Substitutions in an antibody Fv directed at an actinomycete carrier domain

The starting design was an antibody Fv of 235 residues, modelled against a carrier domain-containing protein from Actinomycetes. It lay across a surface of helices and connecting loops, held mainly by CDR-H2 of VH and by CDR-L1 and CDR-L3 of VL.

Target sequence: MTELDDTASVVLNTLSEVLGKPIGELRAREALATHGWDSLSSLEALSRLESRLAVTLDLRAYHAAHTVTALIDLVAAAATSNAGAGRRG

Starting design: VH: QVQLVQSGAEVKKPGSSVKVSCKASGGTFSNYIYSWVRQAPGQGLEYLGEVDPKYDLINYNKKFKGRVTITADKSTSTAYMELSSLRSEDTAVYYCARFDDPEDDDEYDYIYWGQGTMVTVSS VL: DVVMTQSPLSLPVTLGQPASISCRSSQSLVDNKGKSYLNWFQQRPGQSPRRLIYKASIRDSGVPDRFSGSGSGTDFTLKISRVEAEDVGVYYCMQTFLLPLTFGQGTKLEIK

Folding the sequences together gives this model.
């Protein structure tokens, strides 16, 4: 994990790959459900994100993330916390 | 009718910063993504990054991370790109553009480009 | 990053003759509906770029029908059926599937 990586780009690229959609379409519609987000795609995305960013995501928060932006925020917070950055995470 | 109007040409010294503006008209500003692309004299096009004003989502080309700051001001319908620690190889025309791929041809606008802003970095 | 490779980089053409420009991406640009997110731009001398083709083959509004795009996945072609004097400029392919957005090197089209 590096401080120079753009977490939003990693999340967007991962969603694009898993859902088979270009990044522009993901940003045009915030609700993950509009992109065919289901339990299988959710599990595949989780696996890729945790591997690529070397993080462990809170599964309750992950399940509750219903928008592209909410998912980006969740992953960004987890990446900061797992890196041991900051006194308050 | 969509129009992207950029700020005027700039001459800068190495080590300084430049901030280019891109004022959008036509349509609802926050519904679109504004991208920044540059072109050095006689060279090709290079993507710097983008901003989605609706969600305040910003993506940078990692080649420029740390030197590029992209922002948007919804109240003035204006996107900004600031490049710091300027070098002579940053001499280029800087374009803002609206890069939308239509999901449905009758729902989304075409990609539009600003007129370009020449930034010259010289000692 | 997705690398976009154009050929040729310089294309002298006789007025009225066809022209063909190739673009290859380092990875697939195809979505789950089989559409490829490859764009073609034209930049006339002294002007901003203008989109000609999107989704590999769809002409943008106001683009003459002598321009056509084809291809899917990783191999794409822009064709001009009969080159006119106004077609002089540089042509770029660009992918919009993954971040960062990336361009081919450009193909300079000139009338011989």
């Amino acid at each position: 994990m590096t401080e120079l990586d753009d977490t939003a780009s990693v999340v967007l690229n991962t969603l694009s790959e898993v859902l088979g959609k270009p990044i522009g379409e993901l940003r045009a519609r915030e609700a993950l459900a509009t992109h065919g987000w289901d339990s299988l795609s959710s599990l595949e995305a989780l696996s890729r994100l945790e591997s690529r960013l070397a993080v462990t995501l809170d599964l309750r928060a992950y399940h509750a993330a219903h928008t592209v932006t909410a998912l980006i925020d969740l992953v960004a917070a987890a990446a900061t916390s797992n890196a041991g950055a900051g006194r308050r995470g | 009718q969509v129009q992207l109007v950029q700020s005027g040409a700039e001459v800068k010294k190495p080590g300084s910063s430049v901030k280019v503006s891109c004022k959008a008209s036509g349509g609802t500003f926050s519904n679109y993504i504004y991208s920044w692309v540059r072109q050095a004299p006689g060279q090709g096009l290079e993507y710097l990054g983008e901003v989605d004003p609706k969600y305040d989502l910003i993506n940078y080309n990692k080649k420029f991370k740390g030197r590029v700051t992209i922002t948007a001001d919804k109240s003035t319908s204006t996107a900004y790109m600031e490049l710091s620690s300027l070098r002579s190889e940053d001499t280029a025309v800087y374009y803002c553009a609206r890069f939308d791929d239509p999901e449905d041809d009758d729902e989304y606008d075409y990609i539009y480009w600003g007129q370009g802003t020449m930034v010259t970095v010289s000692s | 990053d997705v690398v976009m490779t154009q050929s040729p980089l310089s294309l002298p053409v006789t007025l009225g003759q066809p022209a063909s420009i190739s673009c290859r991406s380092s990875q697939s640009l195809v979505d789950n509906k089989g559409k490829s997110y490859l764009n073609w731009f034209q930049q006339r001398p002294g002007q901003s770029p203008r989109r000609l083709i999107y989704k590999a083959s769809i002409r943008d509004s106001g683009v003459p029908d002598r321009f056509s795009g084809s291809g899917s996945g990783t191999d794409f072609t822009l064709k001009i059926s009969r080159v006119e004097a106004e077609d002089v400029g540089v042509y770029y392919c660009m992918q919009t599937f993954l971040l960062p957005l990336t361009f081919g090197q450009g193909t300079k089209l000139e009338i011989k």

Residues are numbered sequentially along each chain, not by an antibody scheme. Binder residues carry the prefix VH or VL, and the others belong to the target. All structures and outcomes were computed rather than measured, with each effect resting on how a structure prediction model scored the interface.

At the start, target R27 lay against VH I33 and formed a salt bridge with VH E50. VH Y55 rested on target E30, VH L57 met I72, and VH N59 hydrogen-bonded to S9. VL N32 bonded to the backbone of target L19 and G20, while VL Y37 and VL F97 both covered P22. VL F97 also lay against K21 and shared a backbone hydrogen bond with I23. VL L98 touched N13, and VL L99 nestled among S9, L12 and I23. VL D31 sat near the like charge of target E25. Each mutant was made from, and compared with, the best design so far, called the parent sequence.

The mutant VH L57->E was far less likely to bind, by the model, and the parent sequence was kept. The leucine had rested against target I72, whereas the mutant could not be placed reliably on the target, so its contacts are unknown. A reasonable inference is that a carboxylate, which is costly to strip of water, suited this nonpolar spot poorly.

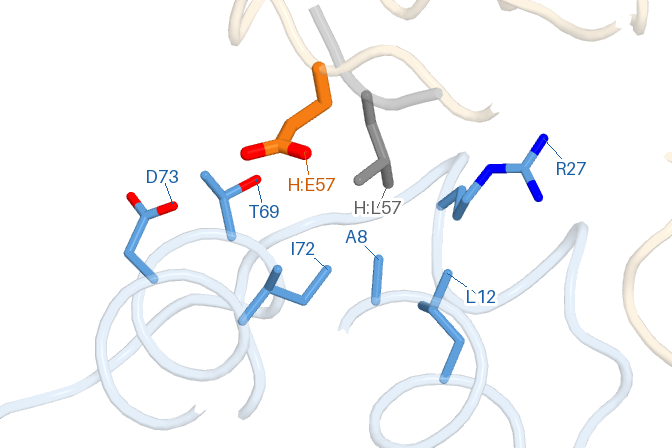
VH L57->E is shown with the old side chain in gray, the new one in orange, and target residues including A8, L12, T69 and I72 in blue. Dashes in these pictures mark polar contacts in a single prediction; the text follows the consensus of the predictions, so the two can differ.

VH Y55->R + VH L57->V + VL L99->F left predicted binding about the same and was not carried forward. The arginine kept the contact with target E30 and added a salt bridge to it, along with a hydrogen bond to the R27 backbone. However, the shorter valine only grazed A8 and I72, the phenylalanine lacked the leucine's contact with L12, and VH N59 lost its bond to S9. Gains and losses may have cancelled, or each may have mattered little.

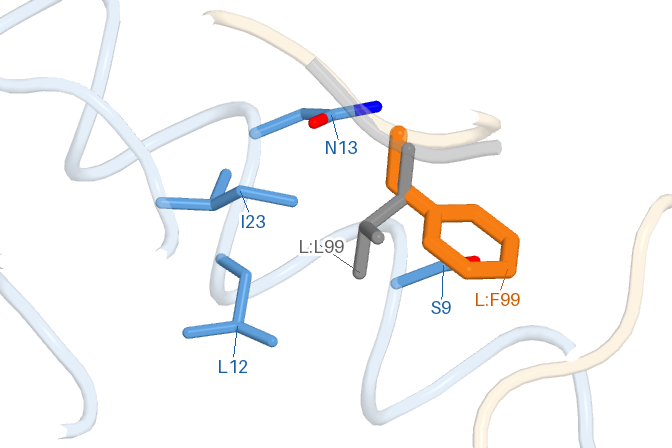
VL L99->F is shown with target S9, L12, N13 and I23.

With VL T96->Y, the modelled interaction got stronger, and this mutant became the parent sequence. Threonine and tyrosine alike made only glancing contact with target P22 and I23, so the contacts do not explain the gain. The larger ring may have supported the shape of CDR-L3, but that is conjecture.

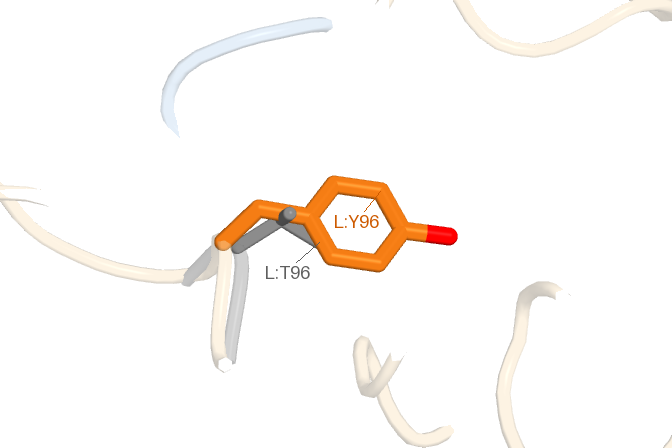
VL T96->Y is shown alone, with no target residue near enough to be drawn.

VH Y55->K made no appreciable difference to the score, and the parent sequence stood. Where the tyrosine had simply leaned on target E30, the lysine also formed a salt bridge with it and bonded to the R27 backbone. Charged groups give up favorable interactions with water when they pair, which may be why the added bonds brought no net benefit.

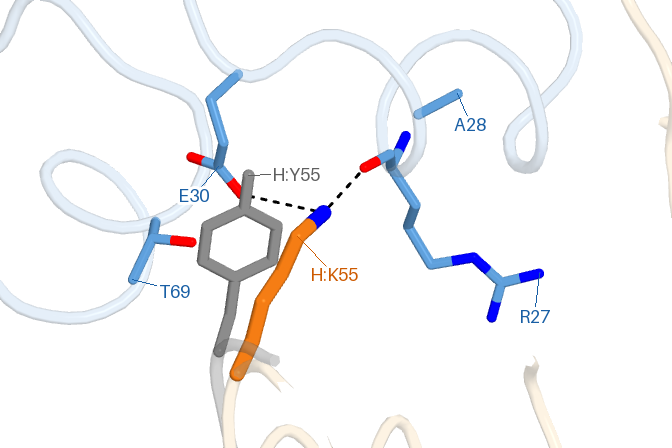
VH Y55->K appears beside target R27, A28, E30 and T69.

VH D101->Y + VL L98->F was predicted to strengthen binding, and both substitutions entered the parent sequence. The aspartate in CDR-H3 had made no consistent contact, but the tyrosine lay over target G24, where the absence of a side chain lets a ring approach the backbone. The phenylalanine extended the leucine's contact with N13 along the helix to S16 and E17. Elsewhere, VH E103 gained a backbone hydrogen bond to R29 and VL F97 reached S16, while VL L99 lost touch with L12. Broader coverage by aromatic rings probably helped, although neither substitution can be credited alone.

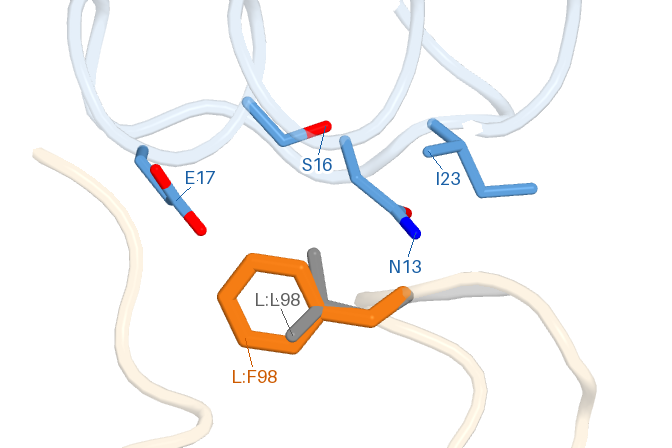
VL L98->F is drawn with target N13, S16, E17 and I23.

VH P53->T + VH K54->R + VL F98->Y was inferior by the score and was set aside. The threonine, like the proline, had no lasting contact with the target. The arginine newly reached R27 and bonded to its backbone, and the tyrosine covered the same residues as the phenylalanine. However, the bond from VH E103 to R29 and the contact of VL F97 with S16 disappeared. Removing a proline may have loosened CDR-H2, but this mutant could not separate the possible causes.

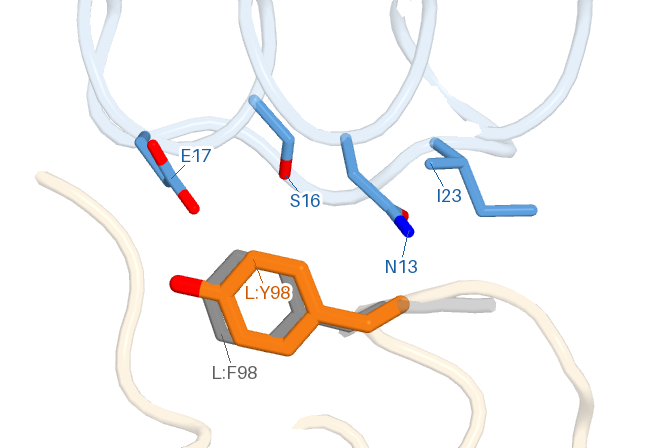
VL F98->Y is shown beside target N13, S16, E17 and I23.

VH Y55->K, made this time in the updated parent sequence, left the modelled interaction essentially unchanged and was not retained. The lysine again added a salt bridge with target E30 and a bond to the R27 backbone, while VH N59 traded a bond to the S9 backbone for one to R27. Pairing with the charge of E30 thus seemed insufficient in either background.

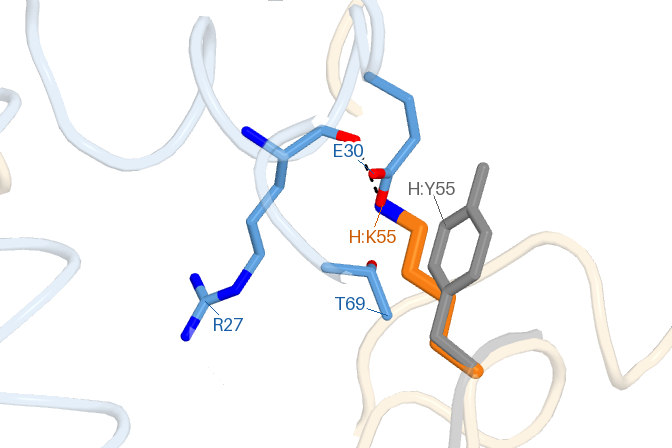
VH Y55->K is drawn with target R27, E30 and T69.

VH D52->E + VH Y55->A + VL Y37->F scored about level with the parent sequence, which stayed in place. The glutamate preserved the aspartate's salt bridge with target R27, although it came close to the negative charge of E30. The alanine gave up most of the tyrosine's contact with E30, the phenylalanine still covered P22, and VL F97 slipped away from S16. Unless the effects offset one another, neither the ring of VH Y55 nor the hydroxyl of VL Y37 was contributing much.

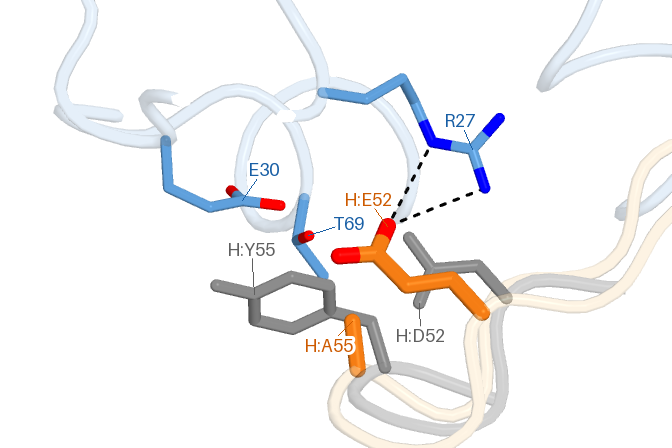
VH Y55->A + VH D52->E is shown with target R27, E30 and T69.

VH Y55->K + VH L57->I + VL D31->S was predicted to boost binding, and the mutant became the parent sequence. The lysine made its familiar bonds to target E30 and R27. The isoleucine kept the leucine's contact with I72 and added T69. The serine only brushed G20 and P22, but its introduction removed a negative charge near E25. VH N59 again exchanged the S9 backbone for R27, and VL F97 lost contact with S16. Since the lysine alone had been neutral, fuller packing, relief of repulsion or both were the likelier sources of the gain.

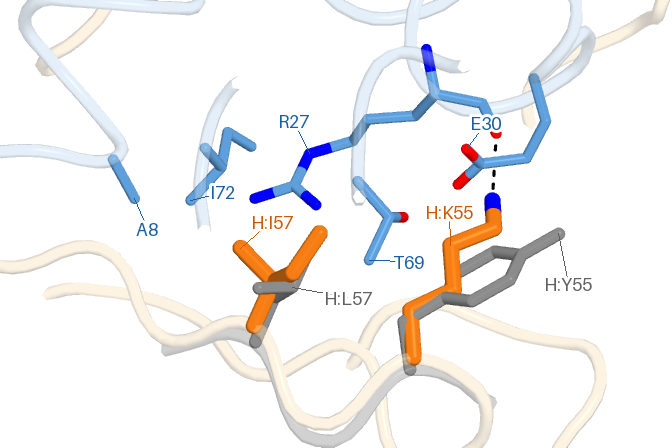
VH Y55->K + VH L57->I appears with target A8, R27, E30, T69 and I72.

With VL Y37->D, the modelled interaction got weaker, so the tyrosine was kept. The aspartate still touched target P22, while VH K62 gained a contact with D6 and VL K33 came near the like charge of R29. Proline stacks well against aromatic rings, and a small charged group was probably a poor replacement. This reading agrees with the earlier tolerance of a mutant carrying phenylalanine here.

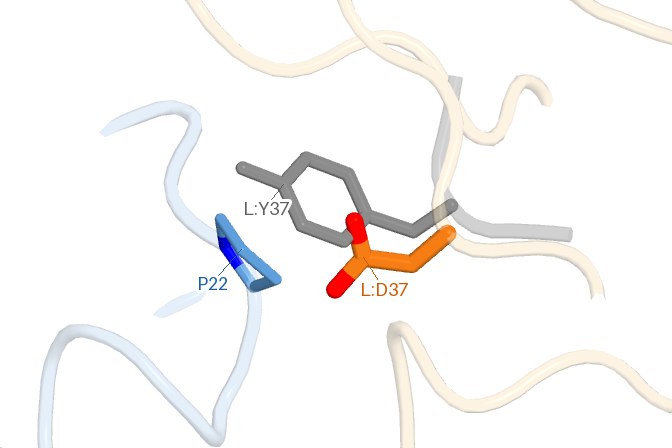
VL Y37->D is shown next to target P22.

VH E103->D had no clear effect on predicted binding and was not adopted. The glutamate had lain against target R29 and made a backbone hydrogen bond to it, whereas the shorter aspartate scarcely reached it. That close contact apparently mattered little, at least while the negative charge remained.

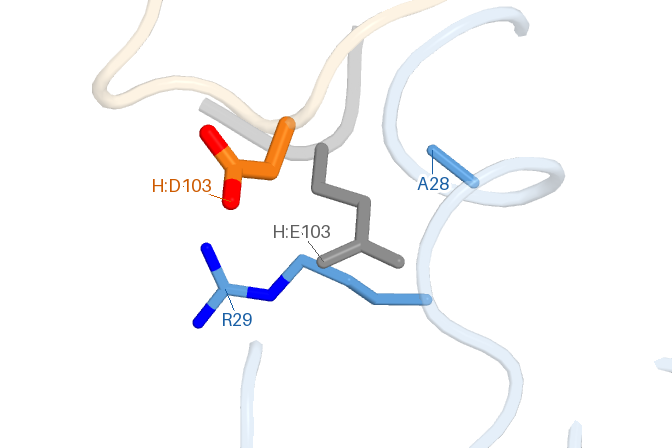
VH E103->D is drawn with target A28 and R29.

VL F97->R was predicted to diminish binding greatly, and the parent sequence was retained. The arginine kept the backbone hydrogen bond with target I23 and added bonds to S16, but the phenylalanine's packing against K21 and P22 was gone. New polar bonds seemingly could not replace a ring lying on this loop, and a positive charge near K21 may have added to the cost.

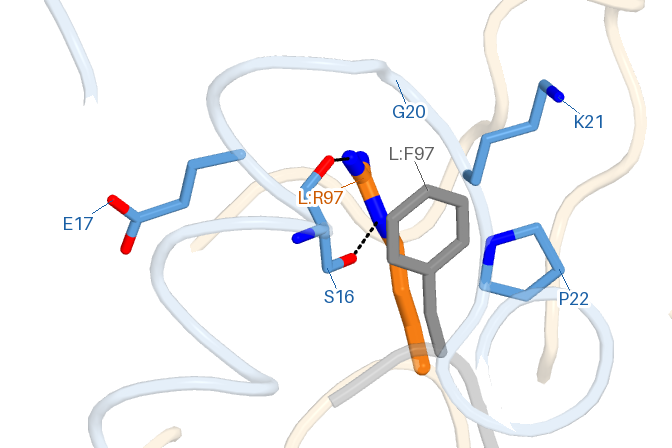
VL F97->R appears among target S16, E17, G20, K21 and P22.

VH N59->E + VL L99->Q was far inferior by the score and was discarded. The glutamate still bonded to target S9 but lacked the asparagine's bond to R27. The glutamine kept the leucine's contacts with S9, N13 and I23 but not with L12. VH I57 also came away from I72, and new contacts of VH I58 with M1 and VL F97 with S16 did not compensate. Added charge and polarity beside a hydrophobic patch plausibly disturbed the fit, though the share of each substitution is unknown.

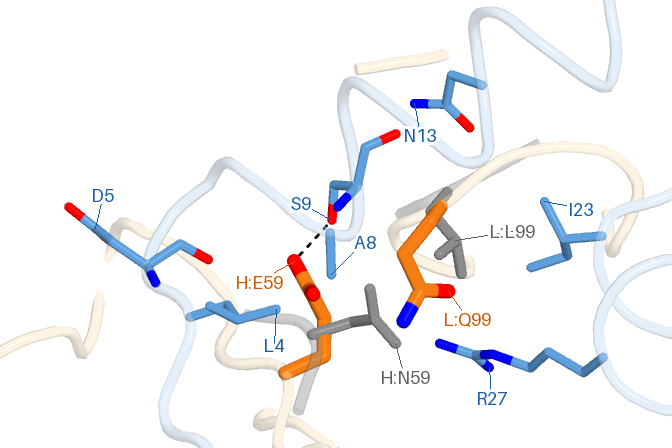
VL L99->Q + VH N59->E is shown with target residues including S9, N13, I23 and R27.

VL V30->L + VL F98->Y was about as likely to bind as the parent sequence, by the model, and did not replace it. Neither the valine nor the leucine engaged the target steadily, and the tyrosine matched the phenylalanine's contacts with N13, S16 and E17. VL K33 gained a salt bridge with E25 but also approached the positive charges of K21 and R29. The tolerance of tyrosine here suggests that the earlier decline with VL F98->Y owed more to its accompanying VH substitutions.

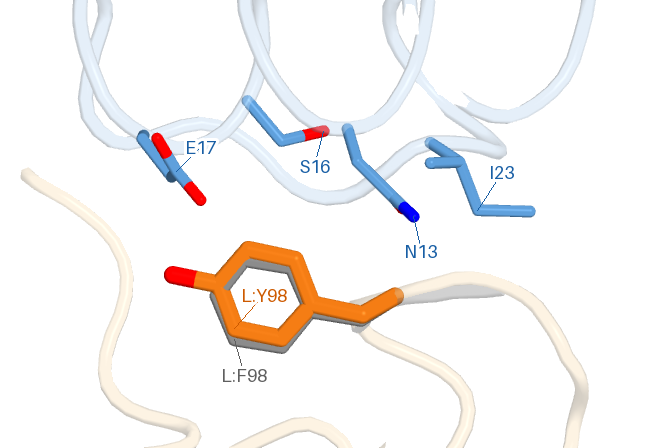
VL F98->Y is drawn with target N13, S16, E17 and I23.

VH K55->Y + VH E103->D + VL Y96->D was predicted to weaken binding and was not kept. The restored tyrosine lost the lysine's bonds to target E30 and R27, and VH D103 only skimmed A28 and R29. VH N59 shifted from R27 to the S9 backbone, and VL Y37 gained a bond to E25. Because the exchanges at both VH positions had been neutral alone, the loss of VL Y96 was the likeliest cause. Its contacts offer no explanation, since both tyrosine and aspartate lay at the very fringe of P22 and I23.

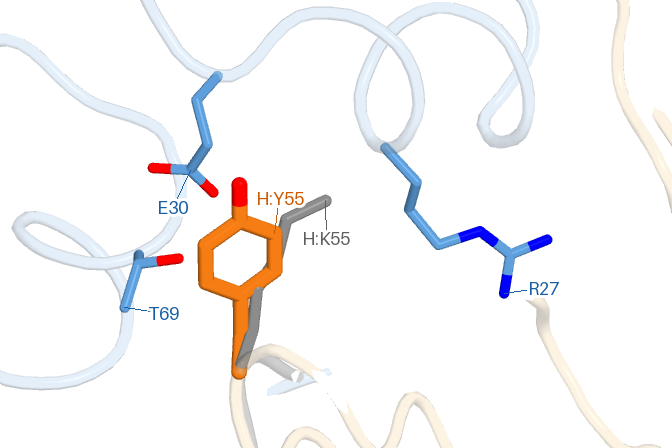
VH K55->Y is shown beside target R27, E30 and T69.

The best design overall carried VH Y55->K + VH L57->I + VH D101->Y + VL D31->S + VL T96->Y + VL L98->F. It was far superior to the starting design by the score, and its interface was predicted with confidence.

Final design: VH: QVQLVQSGAEVKKPGSSVKVSCKASGGTFSNYIYSWVRQAPGQGLEYLGEVDPKKDIINYNKKFKGRVTITADKSTSTAYMELSSLRSEDTAVYYCARFDYPEDDDEYDYIYWGQGTMVTVSS VL: DVVMTQSPLSLPVTLGQPASISCRSSQSLVSNKGKSYLNWFQQRPGQSPRRLIYKASIRDSGVPDRFSGSGSGTDFTLKISRVEAEDVGVYYCMQYFFLPLTFGQGTKLEIK

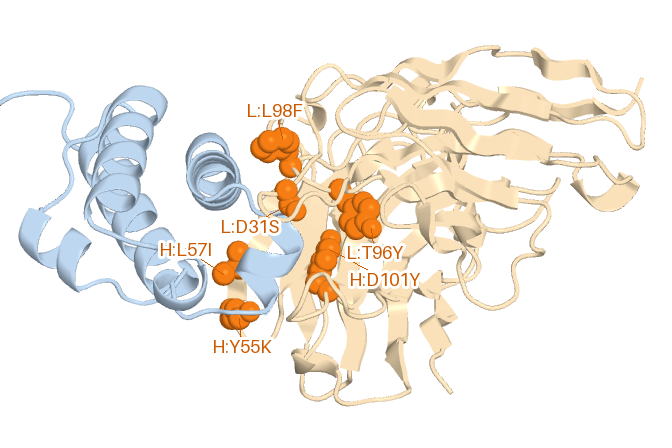
The whole final complex is shown with the target in pale blue, the binder in pale orange, and the side chains that differ from the start as orange spheres.

For this target, the predictions favored aromatic rings along the helix and loop running from N13 to G24. These were VL F97 over K21 and P22, tyrosine or phenylalanine at VL 37 and VL 98, and tyrosine at VH 101. Tyrosine was also preferred at VL 96, despite little direct contact. Aliphatic side chains suited VH 57, against target T69 and I72, and VL 99, against L12 and I23. Around this packing, the best design paired target R27 with VH E50, VH D52 and VH N59, paired R29 with VH D104, and held the backbone of L19 and G20 through VL N32, although most of these polar contacts were never varied. It also had a neutral residue at VL 31, in place of the acid near target E25. VH 55 appeared permissive, and VH 103 accepted either acid. Above all, the predictions disfavored mutants that put charged or strongly polar side chains in place of the aliphatic and aromatic ones at VH 57, VL 37, VL 96, VL 97 and VL 99, even when new hydrogen bonds formed.